Scientist: A tryptophan on a helix stands out at this site on the epoxide hydrolase EphG, from Actinomycetes, among leucines, valines and phenylalanines.

The target sequence is: MTASTRTEPATVVVEFLNALARYDVDAALDLVTEDLAYTNVSLPTIHGRERLRKLAVPVLRPGRMGFGVHNHHVAADGDVVLTDRTDELRFGRFAARFWVYGRFVVRDGRIAVWRDSFDWADITVGVVRGLLGIALPSLNRKMP

The starting minibinder, of 64 residues, is: SDEDLKEIIRLMEELADAMQNGASPEEIRRLAEKLKDQGSKTDVPEIYGAAFFFAYIAEAMAFQ

This is the structural model for those sequences.
């Protein structure tokens, strides 16, 4: 019996985020478990790959909302992956850029837990600077 | 106008505070509706889009 080559947990997480950044929701969701638990701080957990698909597909499309990500650091401790990121959400000339720490648990080569931690005040500043940046781009935060 | 943008920003701050402090889904919806209404008054599509998107995400997350 040939054992499957195990993809490193950090590689799975980075590819997941990159797939979202290239609008490939199906590729991204092939990298998560059916019972994915997706949590954004303070808010209730979204349970299930298909619920996340329903939220993402109508929105994450060229000409609608775009996602960007820069991983400053990615560290793995066994199946747990920690990311220090700047994320970007775009719509037309608007781009909100904000700081996120992510915790992922990878199980059998797929993400089972995705928990993003961020400060709603920081996201608000990112949105406000994104709004000002529509008129004058230098007022916006920069994407690394 | 400058006053419309200031009100959009104020509503975003209020909604963000509510989300940070674990406000009820109904309160988050109320604030989100105010933000969408205020955003709809601008003639800049990106500003309206930003307001609508912020409100949409807040509601979607609160009612999970």
């Amino acid at each position: 019996m040939t054992a499957s080559t195990r993809t490193e947990p950090a590689t799975v997480v980075v590819e997941f985020l990159n797939a979202l950044a290239r609008y490939d929701v199906d590729a991204a969701l092939d990298l998560v478990t059916e019972d994915l638990a997706y949590t954004n701080v303070s808010l209730p957990t979204i349970h299930g790959r298909e619920r996340l698909r329903k939220l993402a597909v109508p929105v994450l499309r060229p000409g609608r909302m775009g996602f960007g990500v820069h991983n400053h650091h990615v560290a793995a401790d066994g199946d747990v992956v920690l990311t220090d990121r700047t994320d970007e959400l775009r719509f037309g000339r608007f781009a909100a850029r904000f700081w996120v720490y992510g915790r992922f648990v990878v199980r059998d080569g797929r993400i089972a837990v995705w928990r993003d931690s961020f400060d709603w005040a920081d996201i608000t500043v990112g949105v406000v600077r994104g709004l000002l940046g529509i008129a004058l781009p230098s007022l916006n935060r920069k994407m690394p | 106008s400058d006053e419309d943008l200031k009100e959009i920003i104020r509503l975003m701050e209020e909604l963000a505070d509510a989300m940070q402090n674990g406000a009820s889904p109904e309160e988050i919806r109320r604030l989100a509706e105010k933000l969408k209404d205020q955003g709809s008054k601008t003639d800049v599509p990106e500003i309206y889009g930003a307001a609508f998107f912020f409100a949409y995400i807040a509601e979607a997350m609160a009612f999970q």

Colleague: Every structure and binding outcome here is computed rather than measured. Each candidate is made by mutating the running best binder, initially the starting design.

Scientist: How does E46F+G49Q stack up against the starting design?

Colleague: Behind it in predicted binding. Both mutations sit in the binder's third helix, but neither design can be placed reliably on the target, so contacts offer no explanation. The starting design stays.

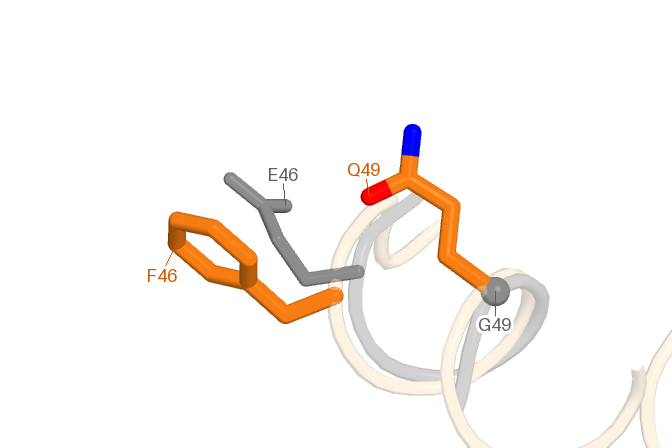
E46F+G49Q, with the old binder laid onto the new pose; old side chains are gray, new ones orange and target residues blue, though none is close enough to draw here. These views use one predicted model apiece and draw its polar contacts as dashes; the text goes by what most predictions agree on, which may be fewer bonds.

Scientist: Does M19L+M61H push affinity up or down?

Colleague: Up, as predicted, making this the running best. A credible pose emerges: L19 in the binder's first helix and H61 in its third both rest against target W120, and H61 hydrogen-bonds to target S42. The mutations arrive together, so this candidate credits neither alone.

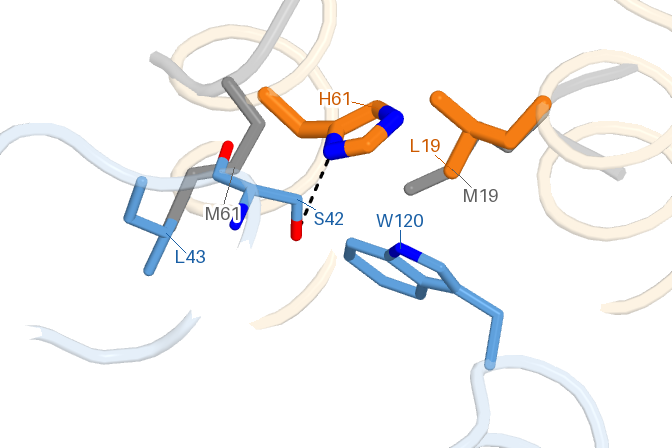
M19L+M61H beside target S42, L43 and W120, with the old binder laid onto the new pose.

Scientist: What is the impact of M12Q+A16L on binding strength?

Colleague: Predicted strength decreases sharply. In the running best's first helix, M12 lies against target V127 and L131, and A16 against target T124; the candidate has no dependable pose. A polar amide may suit that greasy surface poorly, or leucine may crowd T124.

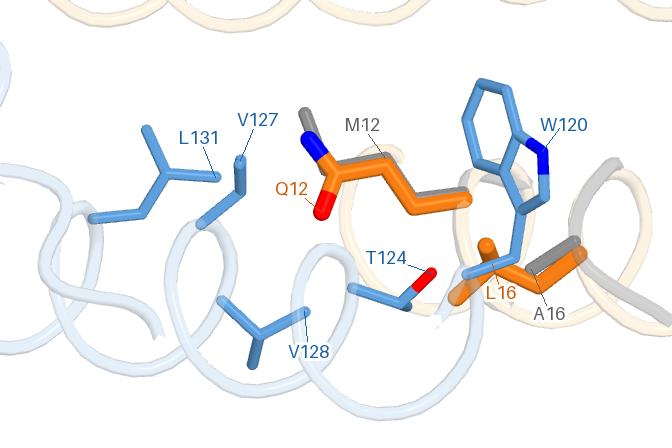
M12Q+A16L laid onto the earlier pose, near target T124, V127, V128 and L131.

Scientist: Does M12K+E46G+F53A bind less or more avidly than the running best?

Colleague: Far less avidly, by prediction, and without a settled pose. Besides M12, it removes the binder's F53, which touches target L89, and E46, which lies along target F91 to F94 and forms a salt bridge with R93. Any of these losses could matter.

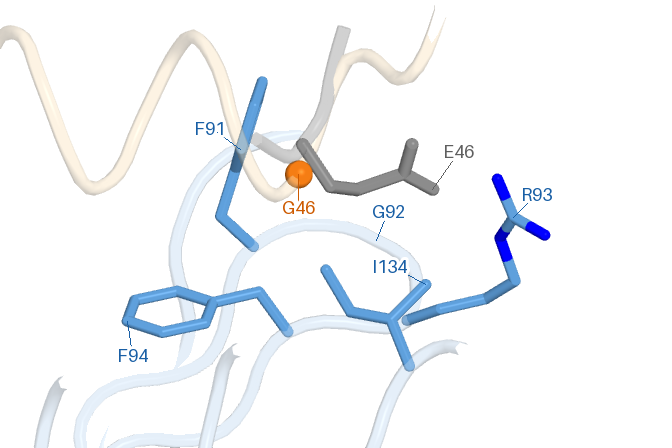
E46G laid onto the earlier pose, near target F91, G92, R93, F94 and I134.

Scientist: True or false: A16G boosts affinity.

Colleague: True, predicted affinity rises greatly, and the mutation is kept. Alanine sits against target T124, whereas glycine only grazes it and W120. Binder M12 gains target V128 and binder Q20 hydrogen-bonds to the backbone of target A121, though binder F54 loses target V127. Glycine usually costs helix stability, but dropping the methyl may let this helix seat better.

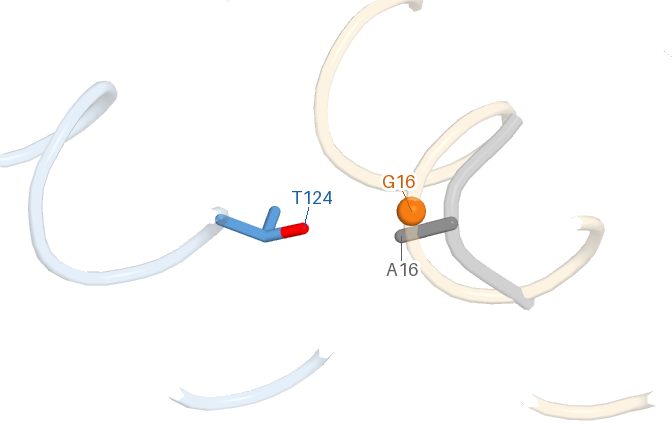
A16G beside target T124.

Scientist: Does F53W+I57L+Q64N help or hurt?

Colleague: It helps predicted binding and becomes the running best. The binder's larger W53 keeps target L89 and adds F98 and V127, while L57 meets target W120 as isoleucine does. At the binder's tip, Q64 touches only target P44, but N64 also hydrogen-bonds to the backbone of target S42 and L43. These gains may outweigh binder M12 losing V128 and H61 losing its bond to the S42 backbone.

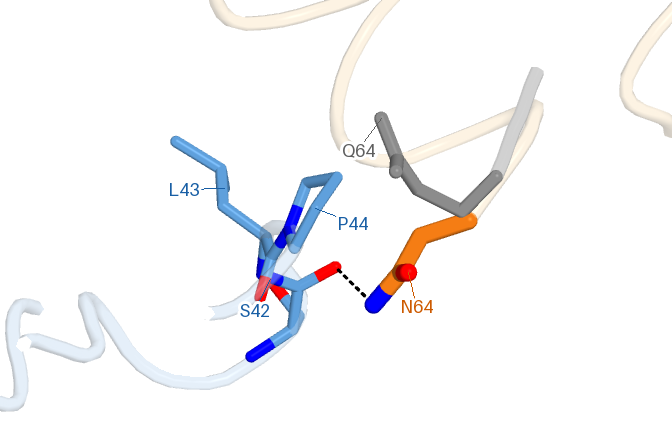
Q64N beside target S42, L43 and P44.

Scientist: Where does A60S+H61N stand against the running best?

Colleague: Behind it in modelled binding. Binder S60 touches target L43 as alanine does, and N61 still hydrogen-bonds to target S42, adding a bond between backbones. Binder M12 regains target V128, but N64 stops nestling against S42 and L43. Hydrogen bonding alone seems insufficient at this loop.

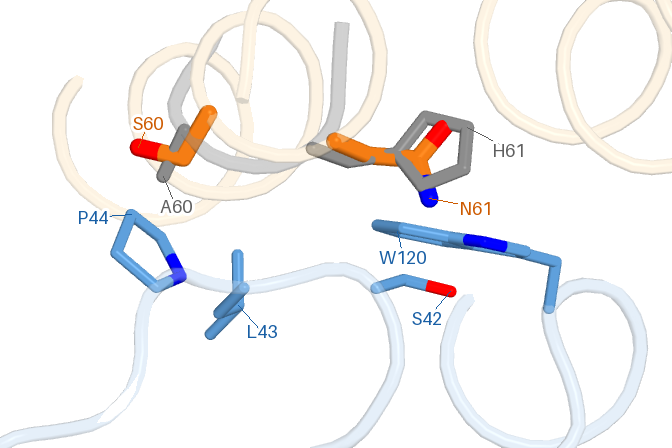
A60S+H61N beside target S42, L43, P44 and W120.

Scientist: Would you expect A50F+N64W to move affinity up or down?

Colleague: Far down, in the prediction, and the pose shifts. A50, in the binder's third helix, fits against target F94 and L131; F50 meets F91, F94 and V127. Binder W64 gives up asparagine's loop bonds and lands by target R51, K54 and L55. Either bulky ring might displace the binder.

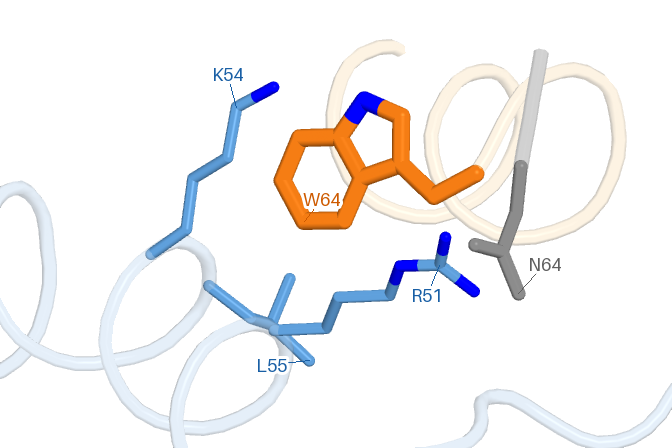
N64W near target R51, K54 and L55, with the old binder laid onto the new pose.

Scientist: What does A50H do to binding strength?

Colleague: Computed strength falls steeply, and no trustworthy pose remains. This mutation isolates position 50, suggesting that the space alanine occupies by target F94 and L131 cannot take a larger, polar ring.

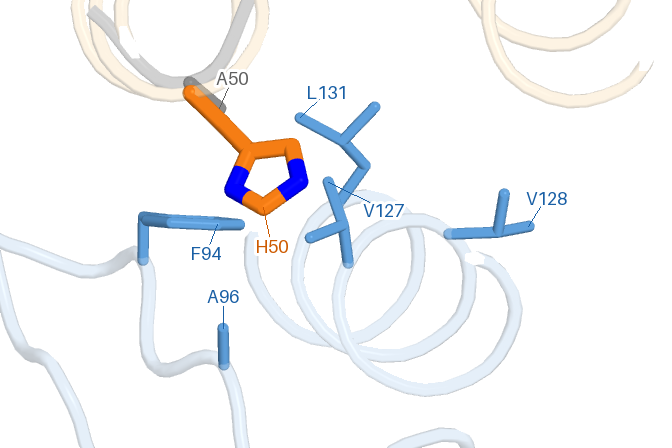
A50H laid onto the earlier pose, near target F94, A96, V127, V128 and L131.

Scientist: Would E13W+L19M+E46G hold the target less or more avidly?

Colleague: Much less avidly, as modelled. Binder W13 covers target T124, V125 and V128, where glutamate hardly reaches, and M19 keeps leucine's contact with target W120. But G46 loses the salt bridge and backbone hydrogen bond to target R93, and only skims that region. That is a plausible cause, though not an isolated one.

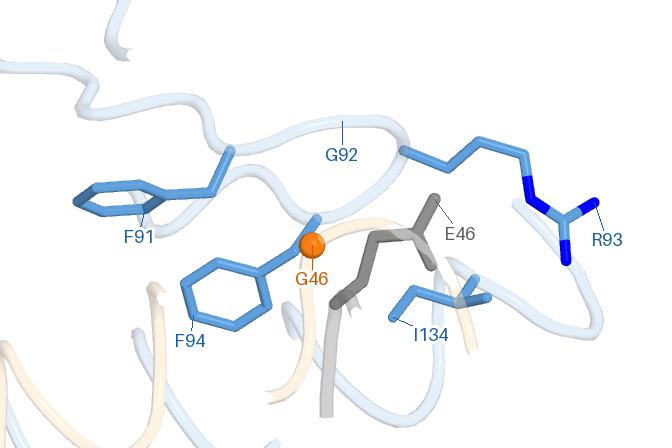
E46G beside target F91, G92, R93, F94 and I134.

Scientist: Is it true that H61M raises affinity?

Colleague: False; predicted affinity drops a long way. Methionine still touches target S42 and W120 but lacks histidine's hydrogen bond to S42, and binder W53 loses target F98. This reversion suggests that histidine contributes to the earlier gain from M19L+M61H.

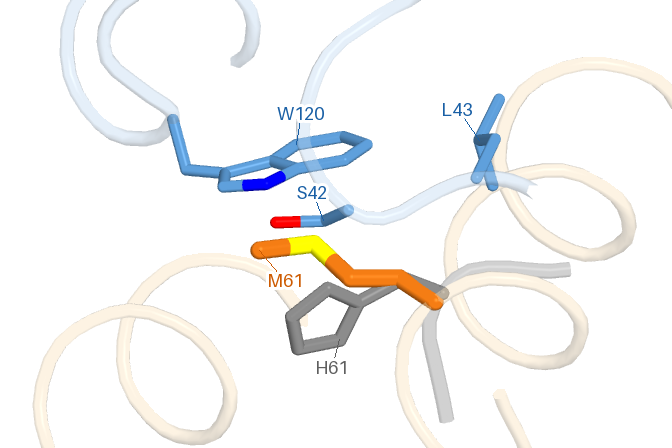
H61M beside target S42, L43 and W120.

Scientist: Is L19F+N64M a help or a hindrance?

Colleague: A major hindrance to predicted binding. Binder F19 still meets target W120, and M64 still lies along target S42, L43 and P44, but without asparagine's hydrogen bonds. Binder I47 also loses target L131, and W53 loses target F98. The missing amide may be responsible, though the bulkier F19 could be too.

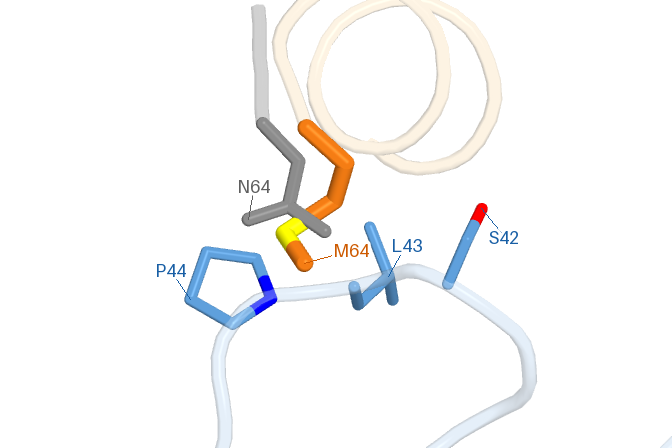
N64M beside target S42, L43 and P44.

Scientist: How does E46D compare with the running best?

Colleague: It trails in computed binding. Aspartate preserves the salt bridge and backbone hydrogen bond to target R93, yet loses target F91, F94 and I134. Glutamate's extra methylene apparently supplies reach and packing that charge cannot replace.

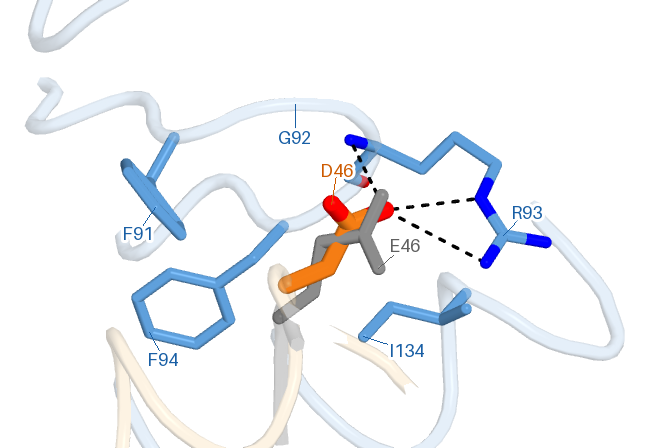
E46D beside target F91, G92, R93, F94 and I134.

Scientist: Which way does E46L send affinity?

Colleague: Steeply down, the prediction says, leaving the pose uncertain. Leucine offers a greasy surface but cannot form glutamate's side-chain bonds to target R93. Taken with aspartate, this suggests that the position needs both length and an acidic end.

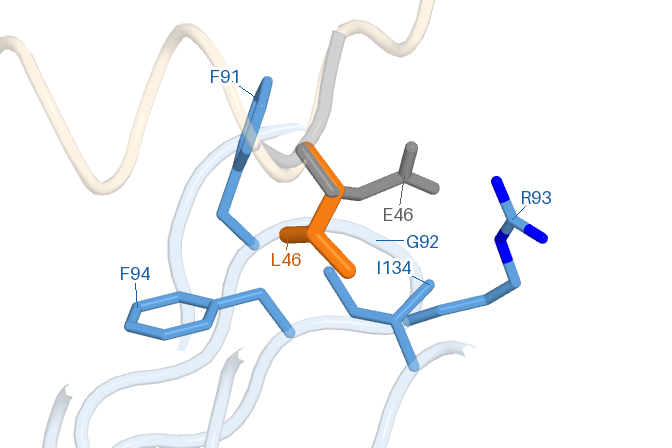
E46L laid onto the earlier pose, near target F91, G92, R93, F94 and I134.

Scientist: How does M12T affect binding strength?

Colleague: Predicted strength increases, and this becomes the running best. Threonine keeps target V127 and trades L131 for V128. Binder I8 and I9 pick up L131, and E13 settles against V128, although Q20 loses its hydrogen bond to target A121. A shorter side chain may let its neighbours approach the target helix.

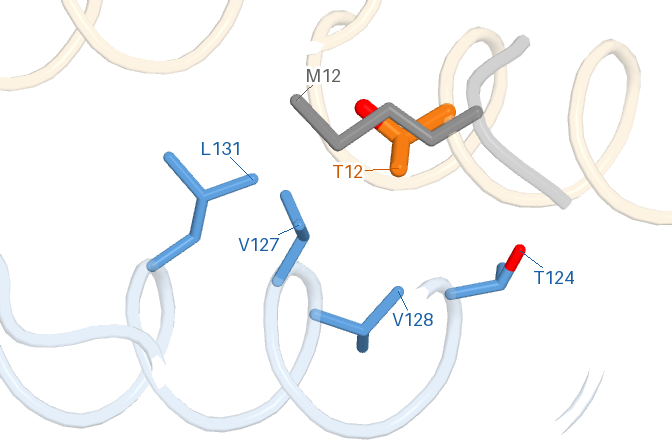
M12T beside target T124, V127, V128 and L131.

Scientist: Is T42S+A50G a less or more avid binder?

Colleague: Far less avid, by prediction. Binder position 42, in a loop, makes no lasting target contact with either residue. G50 scarcely reaches target F94 and L131, the pose moves, and binder L5, I8 and I9 all lose L131. Alanine's missing methyl is the likelier cause, although the loop mutation cannot be excluded.

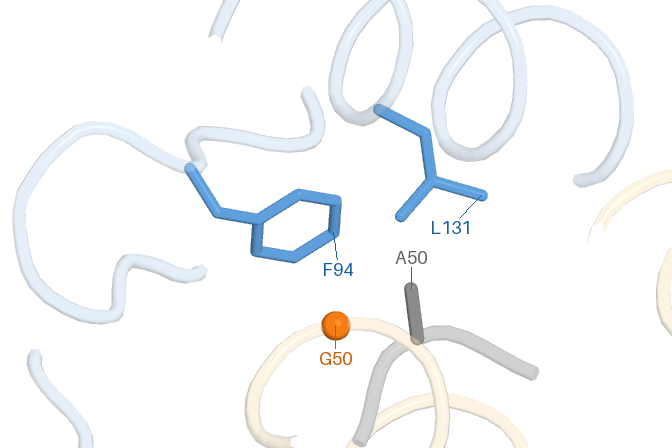
A50G beside target F94 and L131.

Scientist: True or false: H61Y improves affinity.

Colleague: False; expected affinity goes down. Tyrosine stays against target S42 and W120, but its hydrogen bond to S42 runs only between backbones. Binder L57 gains target L43, while Q20 loses W120 and N64 loses S42. The larger ring may disturb the fit around it.

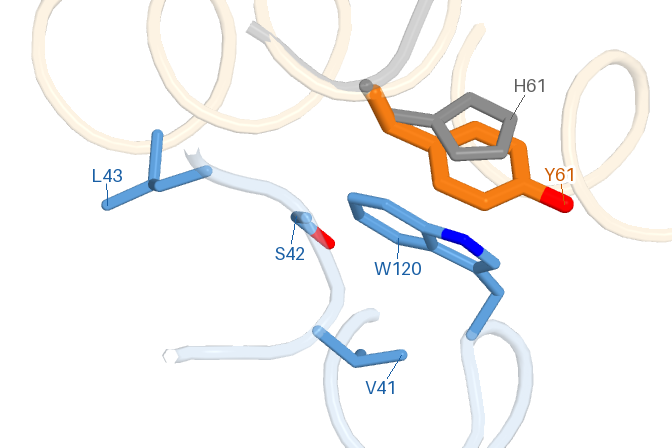
H61Y beside target V41, S42, L43 and W120.

Scientist: Does E13L+Q20K help or hurt?

Colleague: Neither; predicted binding is about level, so the running best stays. Binder L13 touches target V128 as glutamate does, while K20 only brushes target W120 and A121, where glutamine sits closely. These first-helix positions may be tolerant, or the effects may cancel.

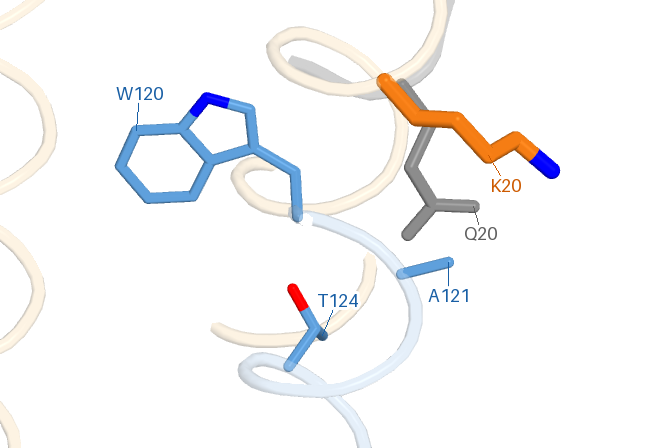
Q20K beside target W120, A121 and T124.

Scientist: Which design is best overall?

Colleague: The one carrying M12T+A16G+M19L+F53W+I57L+M61H+Q64N. It is predicted to bind far better than the start, with a confidently modelled interface.

Its sequence is: SDEDLKEIIRLTEELGDALQNGASPEEIRRLAEKLKDQGSKTDVPEIYGAAFWFAYLAEAHAFN

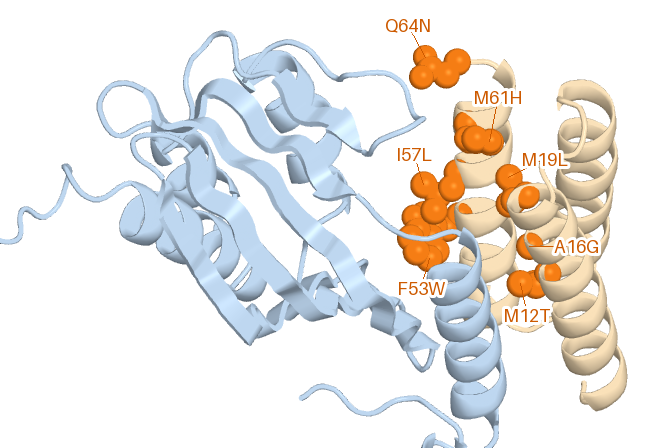
The whole final complex, with the target pale blue, the binder pale orange and side chains that differ from the start as orange spheres.

Scientist: So what does this target want from a binder?

Colleague: The predictions favor a hydrophobic middle with polar anchors at either end. From the binder's first helix, L5, I8, I9 and T12 cover the target's V127, V128, L131 and L132. Binder L19, F54 and L57 gather around target W120, while W53 reaches target strand residues L89, A96 and F98, though tryptophan's benefit is never separated from its companion mutations.

One anchor is binder E46, acidic enough to pair with target R93 and long enough to lie against the nearby phenylalanines. The other is binder H61 and N64, hydrogen-bonding to the target loop at S42 and L43. Between them, small residues are favored, each in its own place: threonine at 12, glycine at 16 and alanine at 50.

The changes to avoid are shortening or neutralizing E46, replacing H61 with methionine or tyrosine, and putting a ring at 50. Glycine at 50 and hydrophobic replacements for N64 also look unfavorable, although that evidence comes only from combined mutations.